# Designing a minibinder against a bacterial nucleotidyltransferase

The binder covers a mostly helical face of a bacterial nucleotidyltransferase, where nonpolar side chains lie among charged ones. It is a 94-residue minibinder that meets this surface chiefly through its third and fourth helices. Every structure and binding effect described here comes from computation, not measurement.

Target sequence: MILNTDHLRRCIRTMQSSLTLYEQAESESIDQEVFRNAIVKGYELTQETAFKLLKKALRDFGHGAKKLDATPIKEILRLAATHGLMTLEEVERWFAYRDNRNSTAHDYGEGFAKETLVLLPGFIADVTRLEAMLRERFGEKDDNAQA

Starting binder: LRRRLREEEDEEEEEELSPEMRDMLLDILNGYRNGNGYAWAEAVFKFLDKLDDLLDDDFDDDDDDDDDDDDEIVNAWELFFELLQDLRRERQAA

Here is the predicted structure of the unmutated complex.
């Protein structure tokens, strides 16, 4: 099947820029609070977009769409590893991202947002790698060798 | 078709951004320009709450979403980011 990863790429770019806005904001300012909440939302959105694409990719291995939609996200990640789309080490990191996302969605306190900020550089690297893998294996064939 | 310049915001609301989402982004802009920092933060938090509602609906609604990405959510988030960058530039230019 052919996947379009443009939405995921846009999410990644936007989240990186949200982190920049947060880093430039004055400590304890209203702006910093706004950008911190924007980062948390971008983190949630980027994960959901990535999981939707991963579920679509898993259809190529014989999994039904309705079955995949009913499957918990951590099992989706295990299926991806079973089919060679992720390493077991990646899956373990994605479990942490999913657990942190759930905690942040239910609690907007500074402590949980701070935990997200600690994970964010690793998450950005991992989701960028996932997008590249999905685009390479399931995207439109394109020549991307230019600088 | 799409305009990134602010003077044509009204022409884009019909394509992939609901009138409700457009109004929320305009509230953020107006809160920043006409209010104190508290007003624009409140407008942003309302927008983020709406995104939560859309994400929750997307997960609970399984029949029409299986083959389509939700363009509205991604488009709204990207436009929200563009608005935040524009507001930062306005503050830096002042």
């Amino acid at each position: 099947m052919i996947l379009n990863t443009d939405h995921l790429r846009r999410c990644i770019r936007t989240m990186q820029s949200s982190l920049t806005l947060y880093e430039q904001a004055e400590s304890e300012s209203i702006d910093q609070e706004v950008f911190r909440n924007a980062i948390v939302k971008g983190y949630e959105l980027t994960q959901e977009t990535a999981f939707k694409l991963l579920k679509k990719a898993l259809r190529d291995f014989g999994h039904g769409a309705k079955k995949l939609d009913a499957t918990p996200i951590k099992e989706i990640l295990r299926l991806a590893a079973t089919h060679g789309l992720m390493t077991l080490e990646e899956v373990e990191r994605w479990f942490a991202y999913r657990d942190n996302r759930n905690s942040t969605a239910h609690d907007y306190g500074e402590g949980f947002a701070k935990e997200t900020l600690v994970l964010l550089p690793g998450f950005i690297a991992d989701v960028t790698r996932l997008e590249a893998m999905l685009r390479e294996r399931f995207g439109e064939k394109d020549d991307n060798a230019q600088a | 078709l799409r305009r990134r310049l602010r003077e044509e915001e009204d022409e884009e609301e019909e394509e992939e951004l609901s009138p409700e989402m457009r109004d929320m982004l305009l509230d953020i802009l107006n809160g920043y320009r006409n209010g104190n920092g508290y007003a624009w933060a409140e407008a942003v938090f309302k927008f983020l709450d709406k995104l939560d509602d859309l994400l929750d609906d997307d997960f609970d609604d399984d029949d029409d979403d299986d083959d389509d990405d939700d363009d509205e959510i991604v488009n709204a988030w990207e436009l929200f980011f563009e608005l935040l960058q524009d507001l930062r530039r306005e503050r830096q230019a002042a």

Each round mutates the parent sequence, meaning the best design so far. Mutations always refer to the binder.

## W40F and A41R

Before W40F and A41R go on an order sheet, are they expected to hurt binding? No, they are predicted to help.

In helix 3, W40 lies against the target's D31, V34 and F35, while the smaller F40 rests on I30 and V34. A41 only grazes the target, but arginine reaches its E33 and forms a salt bridge. That charge pairing is a plausible source of the gain, although neither mutation is tested alone. Both carry forward.

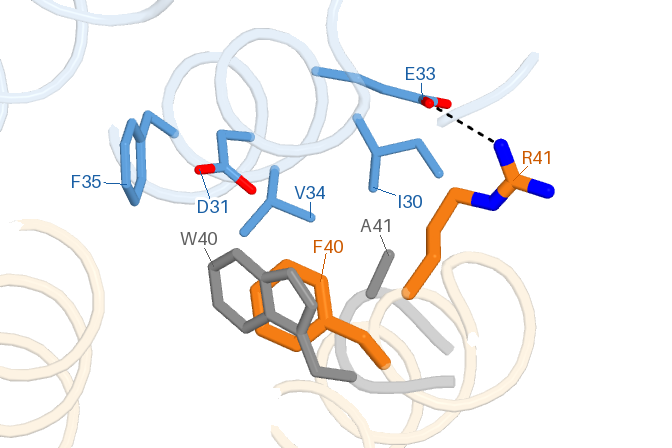
W40F and A41R beside target I30, E33 and V34, with old side chains in gray, new ones in orange and target residues in blue. Dashes in these pictures mark polar contacts in a single prediction; the discussion ignores those that don't recur across predictions.

## F40Y and W77H

Would swapping the parent sequence for the F40Y, W77H variant improve the design? Yes, the model predicts an improvement.

Y40 keeps the phenylalanine's contacts with target I30 and V34. In helix 4, the smaller H77 still meets target T14, G42 and L45 but gives up the tryptophan's contacts with A38 and K41. These contacts do not explain the gain or show which mutation supplies it. Both are kept.

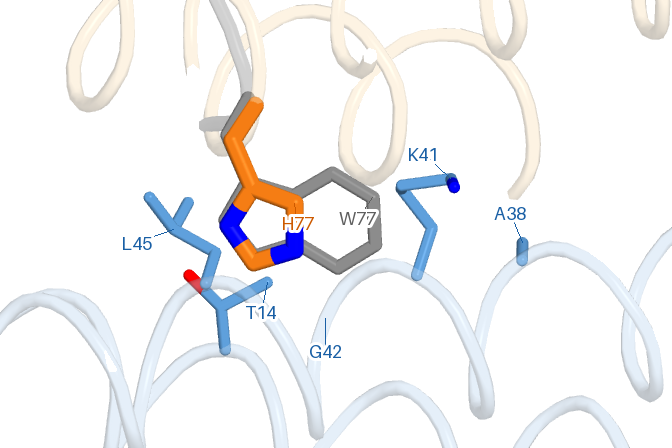
W77H with target T14, A38, K41, G42 and L45.

## R88F

Is binding preserved, improved or reduced following R88F? It is predicted to improve.

R88, in helix 4, touches target L21 and Q24 and hydrogen-bonds to the latter. Phenylalanine gives up the hydrogen bonding but keeps both neighbours and adds target A25, D31 and F35. An aromatic ring probably fills this partly nonpolar patch better than a flexible, charged chain does. R88F joins the parent sequence.

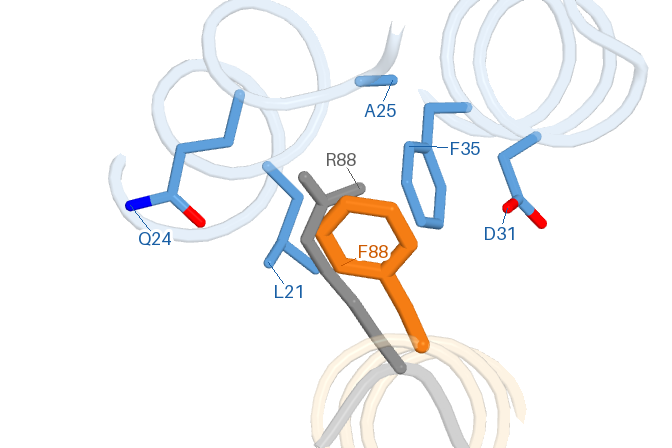
R88F among target L21, Q24, A25, D31 and F35.

## D67E and D70T

Do D67E and D70T affect how well the binder holds the target? They don't appear to in the prediction.

Early in helix 4, D67 and D70 form salt bridges with target K56 and K52, respectively. E67 loses its bridge and only brushes target H7, while T70 rests against H7 and hydrogen-bonds to K52. The new contacts may offset the lost ones. The parent sequence stands.

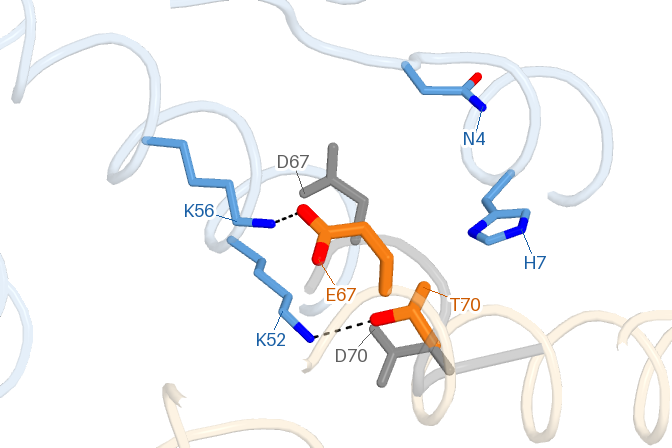
D67E and D70T near target H7, K52 and K56.

## D56E and D69I

Does pairing D56E with D69I favour or disfavour binding? By the computation, it does neither.

Position 56, in helix 3, goes from grazing target H106 to having no stable partner. In helix 4, D69 has no lasting contact, whereas I69 lies against target E48, T49 and K52 and makes a backbone hydrogen bond to H7. Binder D58 gains a salt bridge, but D67 and D70 lose theirs, so the changes may cancel. Neither mutation is kept.

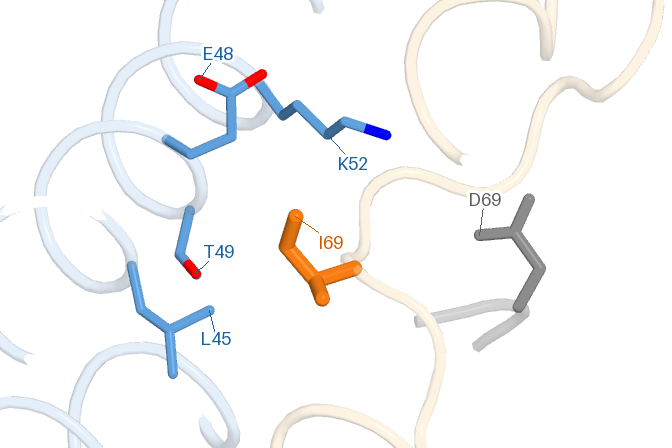
D69I near target E48, T49 and K52, with the old binder superimposed on the new pose.

## L48E and D52I

Would ordering L48E with D52I cost any binding? Yes, predicted binding suffers badly.

In helix 3, L48 sits against target N37, K41 and Y108, and D52 forms a salt bridge with that same lysine. The new glutamate hydrogen-bonds to N37 and still touches K41, but loses Y108. I52 hardly reaches the target, and binder L51 also loses K41, although binder D49 picks up a bridge to it.

Putting a charge in place of a packed leucine is probably costly, as may be removing the lysine's polar partner at 52. The two effects cannot be separated, and both mutations are discarded.

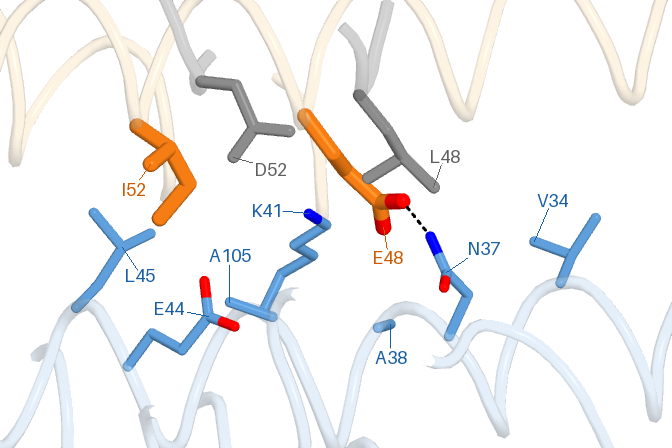
L48E and D52I around target N37, K41 and E44.

## D67K and F88W

Would the D67K, F88W variant be a step up from the parent sequence? No, it is modelled as a lateral change.

K67 loses the aspartate's salt bridge to target K56 and finds no steady replacement. W88 covers the same target residues as F88, suggesting that the larger ring adds little. The parent sequence stays.

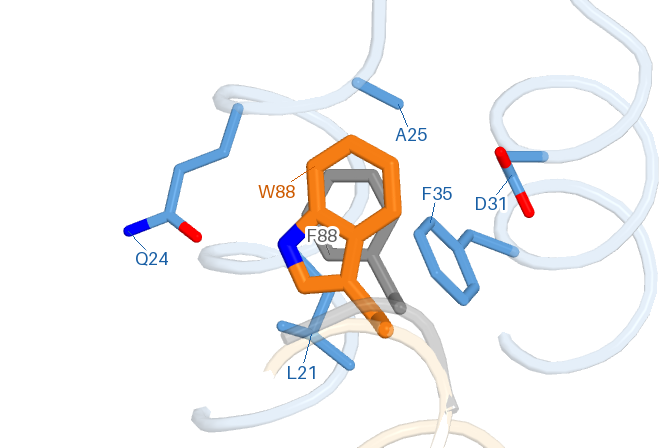
F88W among target L21, Q24, A25, D31 and F35.

## F45I and F88Y

After F45I and F88Y, is binding preserved, improved or reduced? The prediction is that it is preserved.

Binder F45, in helix 3, leans on target E33 and N37, and isoleucine lets go of both. Y88 retains target L21, D31 and F35 and hydrogen-bonds to the backbone of Q24. Position 88 seems to accept several aromatic rings. Neither mutation is adopted.

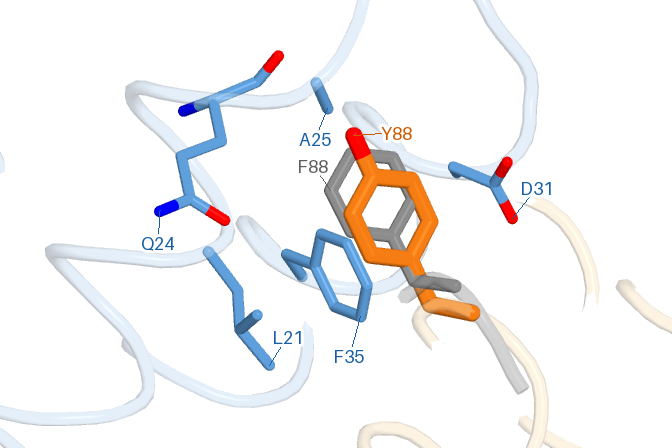
F88Y with target L21, Q24, D31 and F35.

## D62L

Does D62L make a difference to binding? It doesn't seem to in the model.

This loop aspartate only skims target D69. Leucine settles against target K52, K55, K56, A65 and D69, with a backbone hydrogen bond to R59, while binder D67 loses its salt bridge. A wider footprint does not necessarily make a better design, and D62 stays.

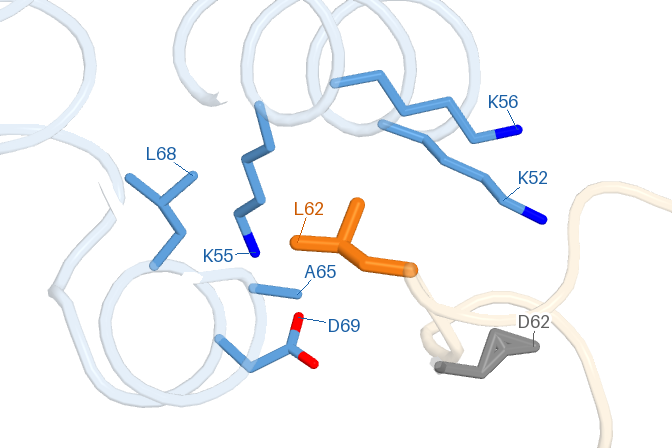
D62L near target K52, K55, K56, A65 and D69, with the old binder overlaid on the new pose.

## D67M and D71G

Do D67M and D71G work for or against binding? Neither, according to the prediction.

M67 gives up the salt bridge to target K56. Further along helix 4, D71 touches and hydrogen-bonds to target H7, which glycine scarcely reaches. Both interactions appear dispensable, perhaps because water competes for these polar groups. The parent sequence is unchanged.

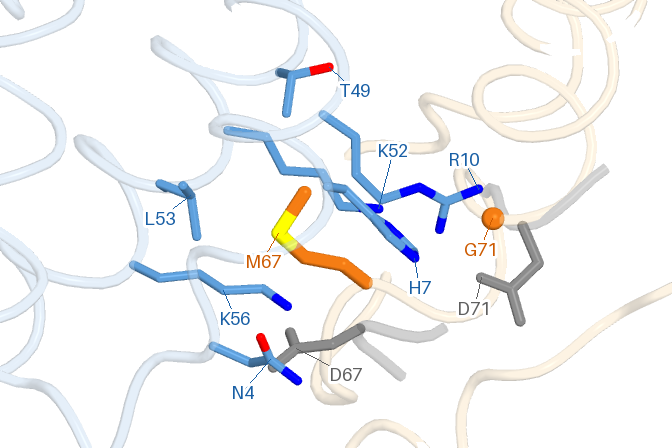
D67M and D71G near target H7 and K56.

## F81V and R91K

If F81V and R91K are ordered together, should we expect binding to suffer? No, they are predicted to help.

In helix 4, F81 spans target T14, S17, S18 and L21, while valine touches only T14. R91 has no steady contact in the parent sequence, but K91 forms a salt bridge with target D31. Arginine makes that bridge in several variants that bring no gain, so the bridge alone is an unconvincing explanation. The smaller valine might ease crowding, but neither mutation is isolated. Both carry forward.

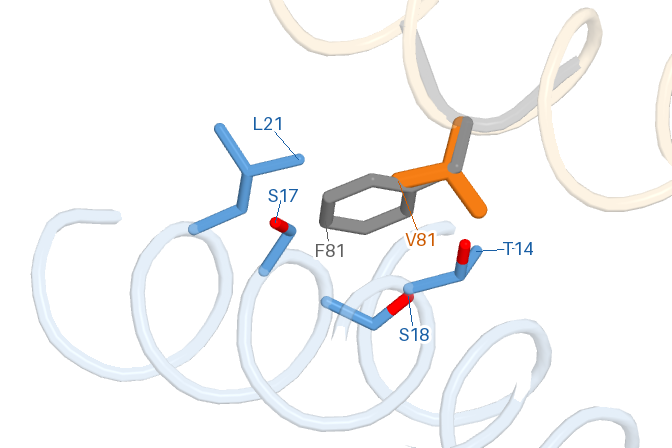
F81V beside target T14, S17, S18 and L21.

## E11R and L55I

Would switching to the E11R, L55I variant improve the design? No, the computed result is a sideways move.

Position 11, in helix 1, has no lasting target contact with either charge. In helix 3, L55 touches target E48, while I55 touches target L45 instead, apparently an even trade. Neither mutation is retained.

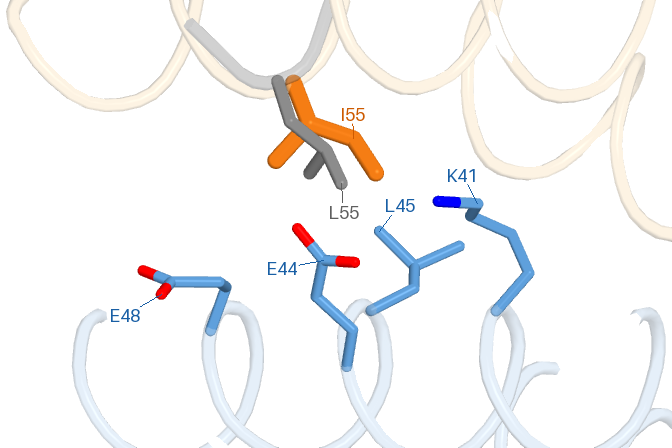
L55I near target L45 and E48.

## L51I

Does L51I leave binding preserved, improved or reduced? Preserved, as modelled.

Both side chains rest against target K41 from helix 3. Lysine's long hydrocarbon stem can support nonpolar packing, and it seems to suit either shape. L51 remains.

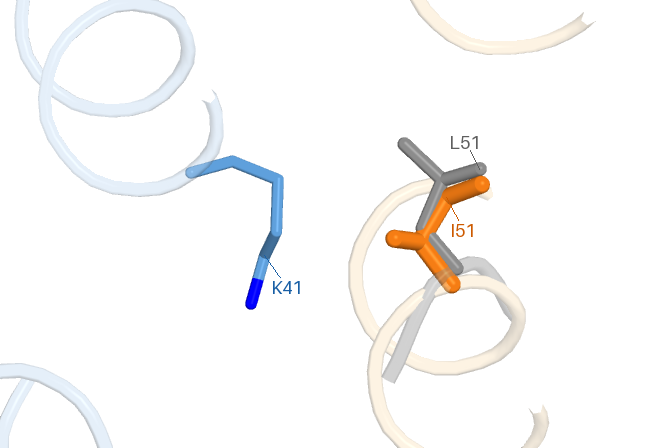
L51I against target K41.

## D52Q and I73L

Do D52Q and I73L alter binding? No effect is apparent in the prediction.

Q52 replaces the salt bridge to target K41 with a hydrogen bond and removes a negative charge near target E44. Losing an attraction along with a repulsion may leave the balance even. In helix 4, L73 meets target L45 just as isoleucine does. The parent sequence holds.

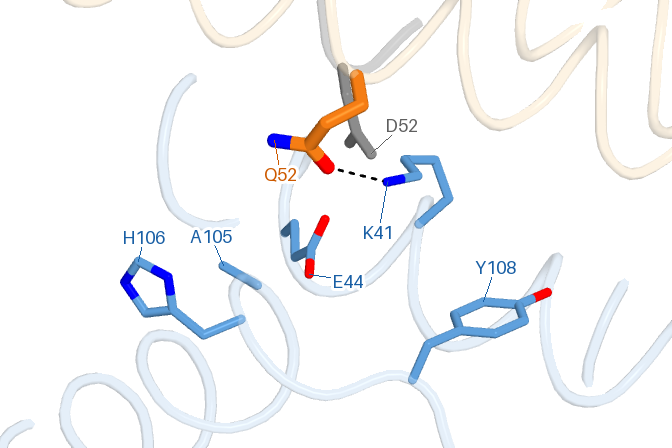
D52Q near target K41 and E44.

## N36D and D52Q

Is binding favoured or disfavoured by N36D with D52Q? It is predicted to be neither.

Loop position 36 has no stable target contact before or after, and Q52 again hydrogen-bonds to target K41. This suggests that the salt bridge is not essential while a polar partner remains. Neither mutation is kept.

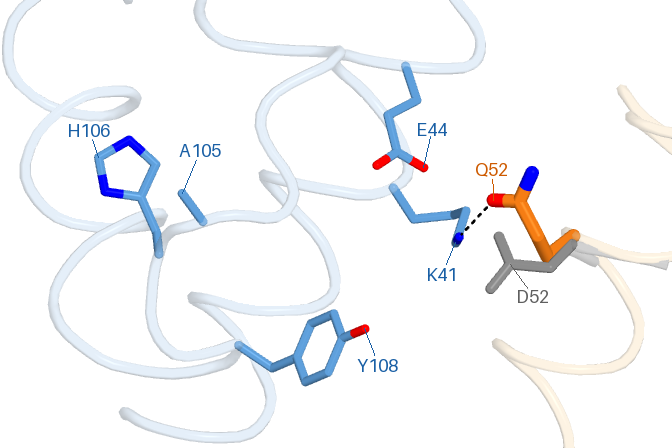
D52Q with target K41, E44 and Y108.

## What this target wants from a binder

The best design combines W40Y, A41R, W77H, F81V, R88F and R91K. It is predicted to bind far better than the starting binder, with a confidently modelled interface.

Final binder: LRRRLREEEDEEEEEELSPEMRDMLLDILNGYRNGNGYAYREAVFKFLDKLDDLLDDDFDDDDDDDDDDDDEIVNAHELFVELLQDLFREKQAA

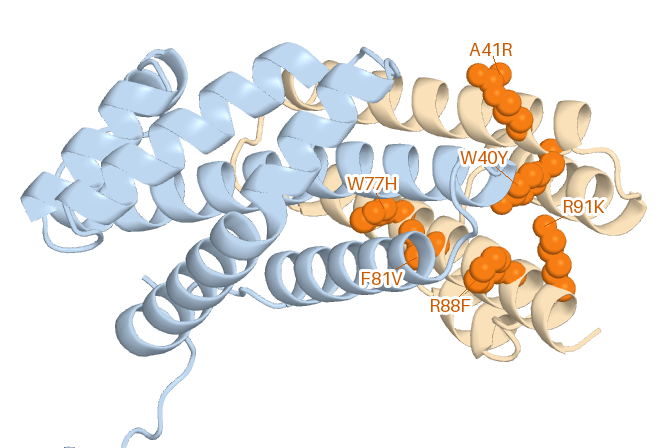
The final complex, with the target in pale blue, the binder in pale orange and side chains that differ from the start as orange spheres.

The predictions favour an aromatic ring at binder position 88, against target L21 and F35. This is the one gain traced to a single mutation, and tryptophan or tyrosine appears to serve about as well as phenylalanine. Elsewhere in helix 4, the smaller H77 and V81 sit by target T14, and K91 pairs with target D31. In helix 3, Y40 covers target I30 and V34, and R41 pairs with target E33. Each of these is supported only as part of a paired change.

Around target K41, the predictions favour keeping leucine at binder position 48, leucine or isoleucine at 51, and aspartate or glutamine at 52. The combination to avoid is a charge at 48 with a nonpolar residue at 52. The acidic stretch around binder positions 62 to 71 tolerates varied mutations, but added contacts there bring no predicted gain.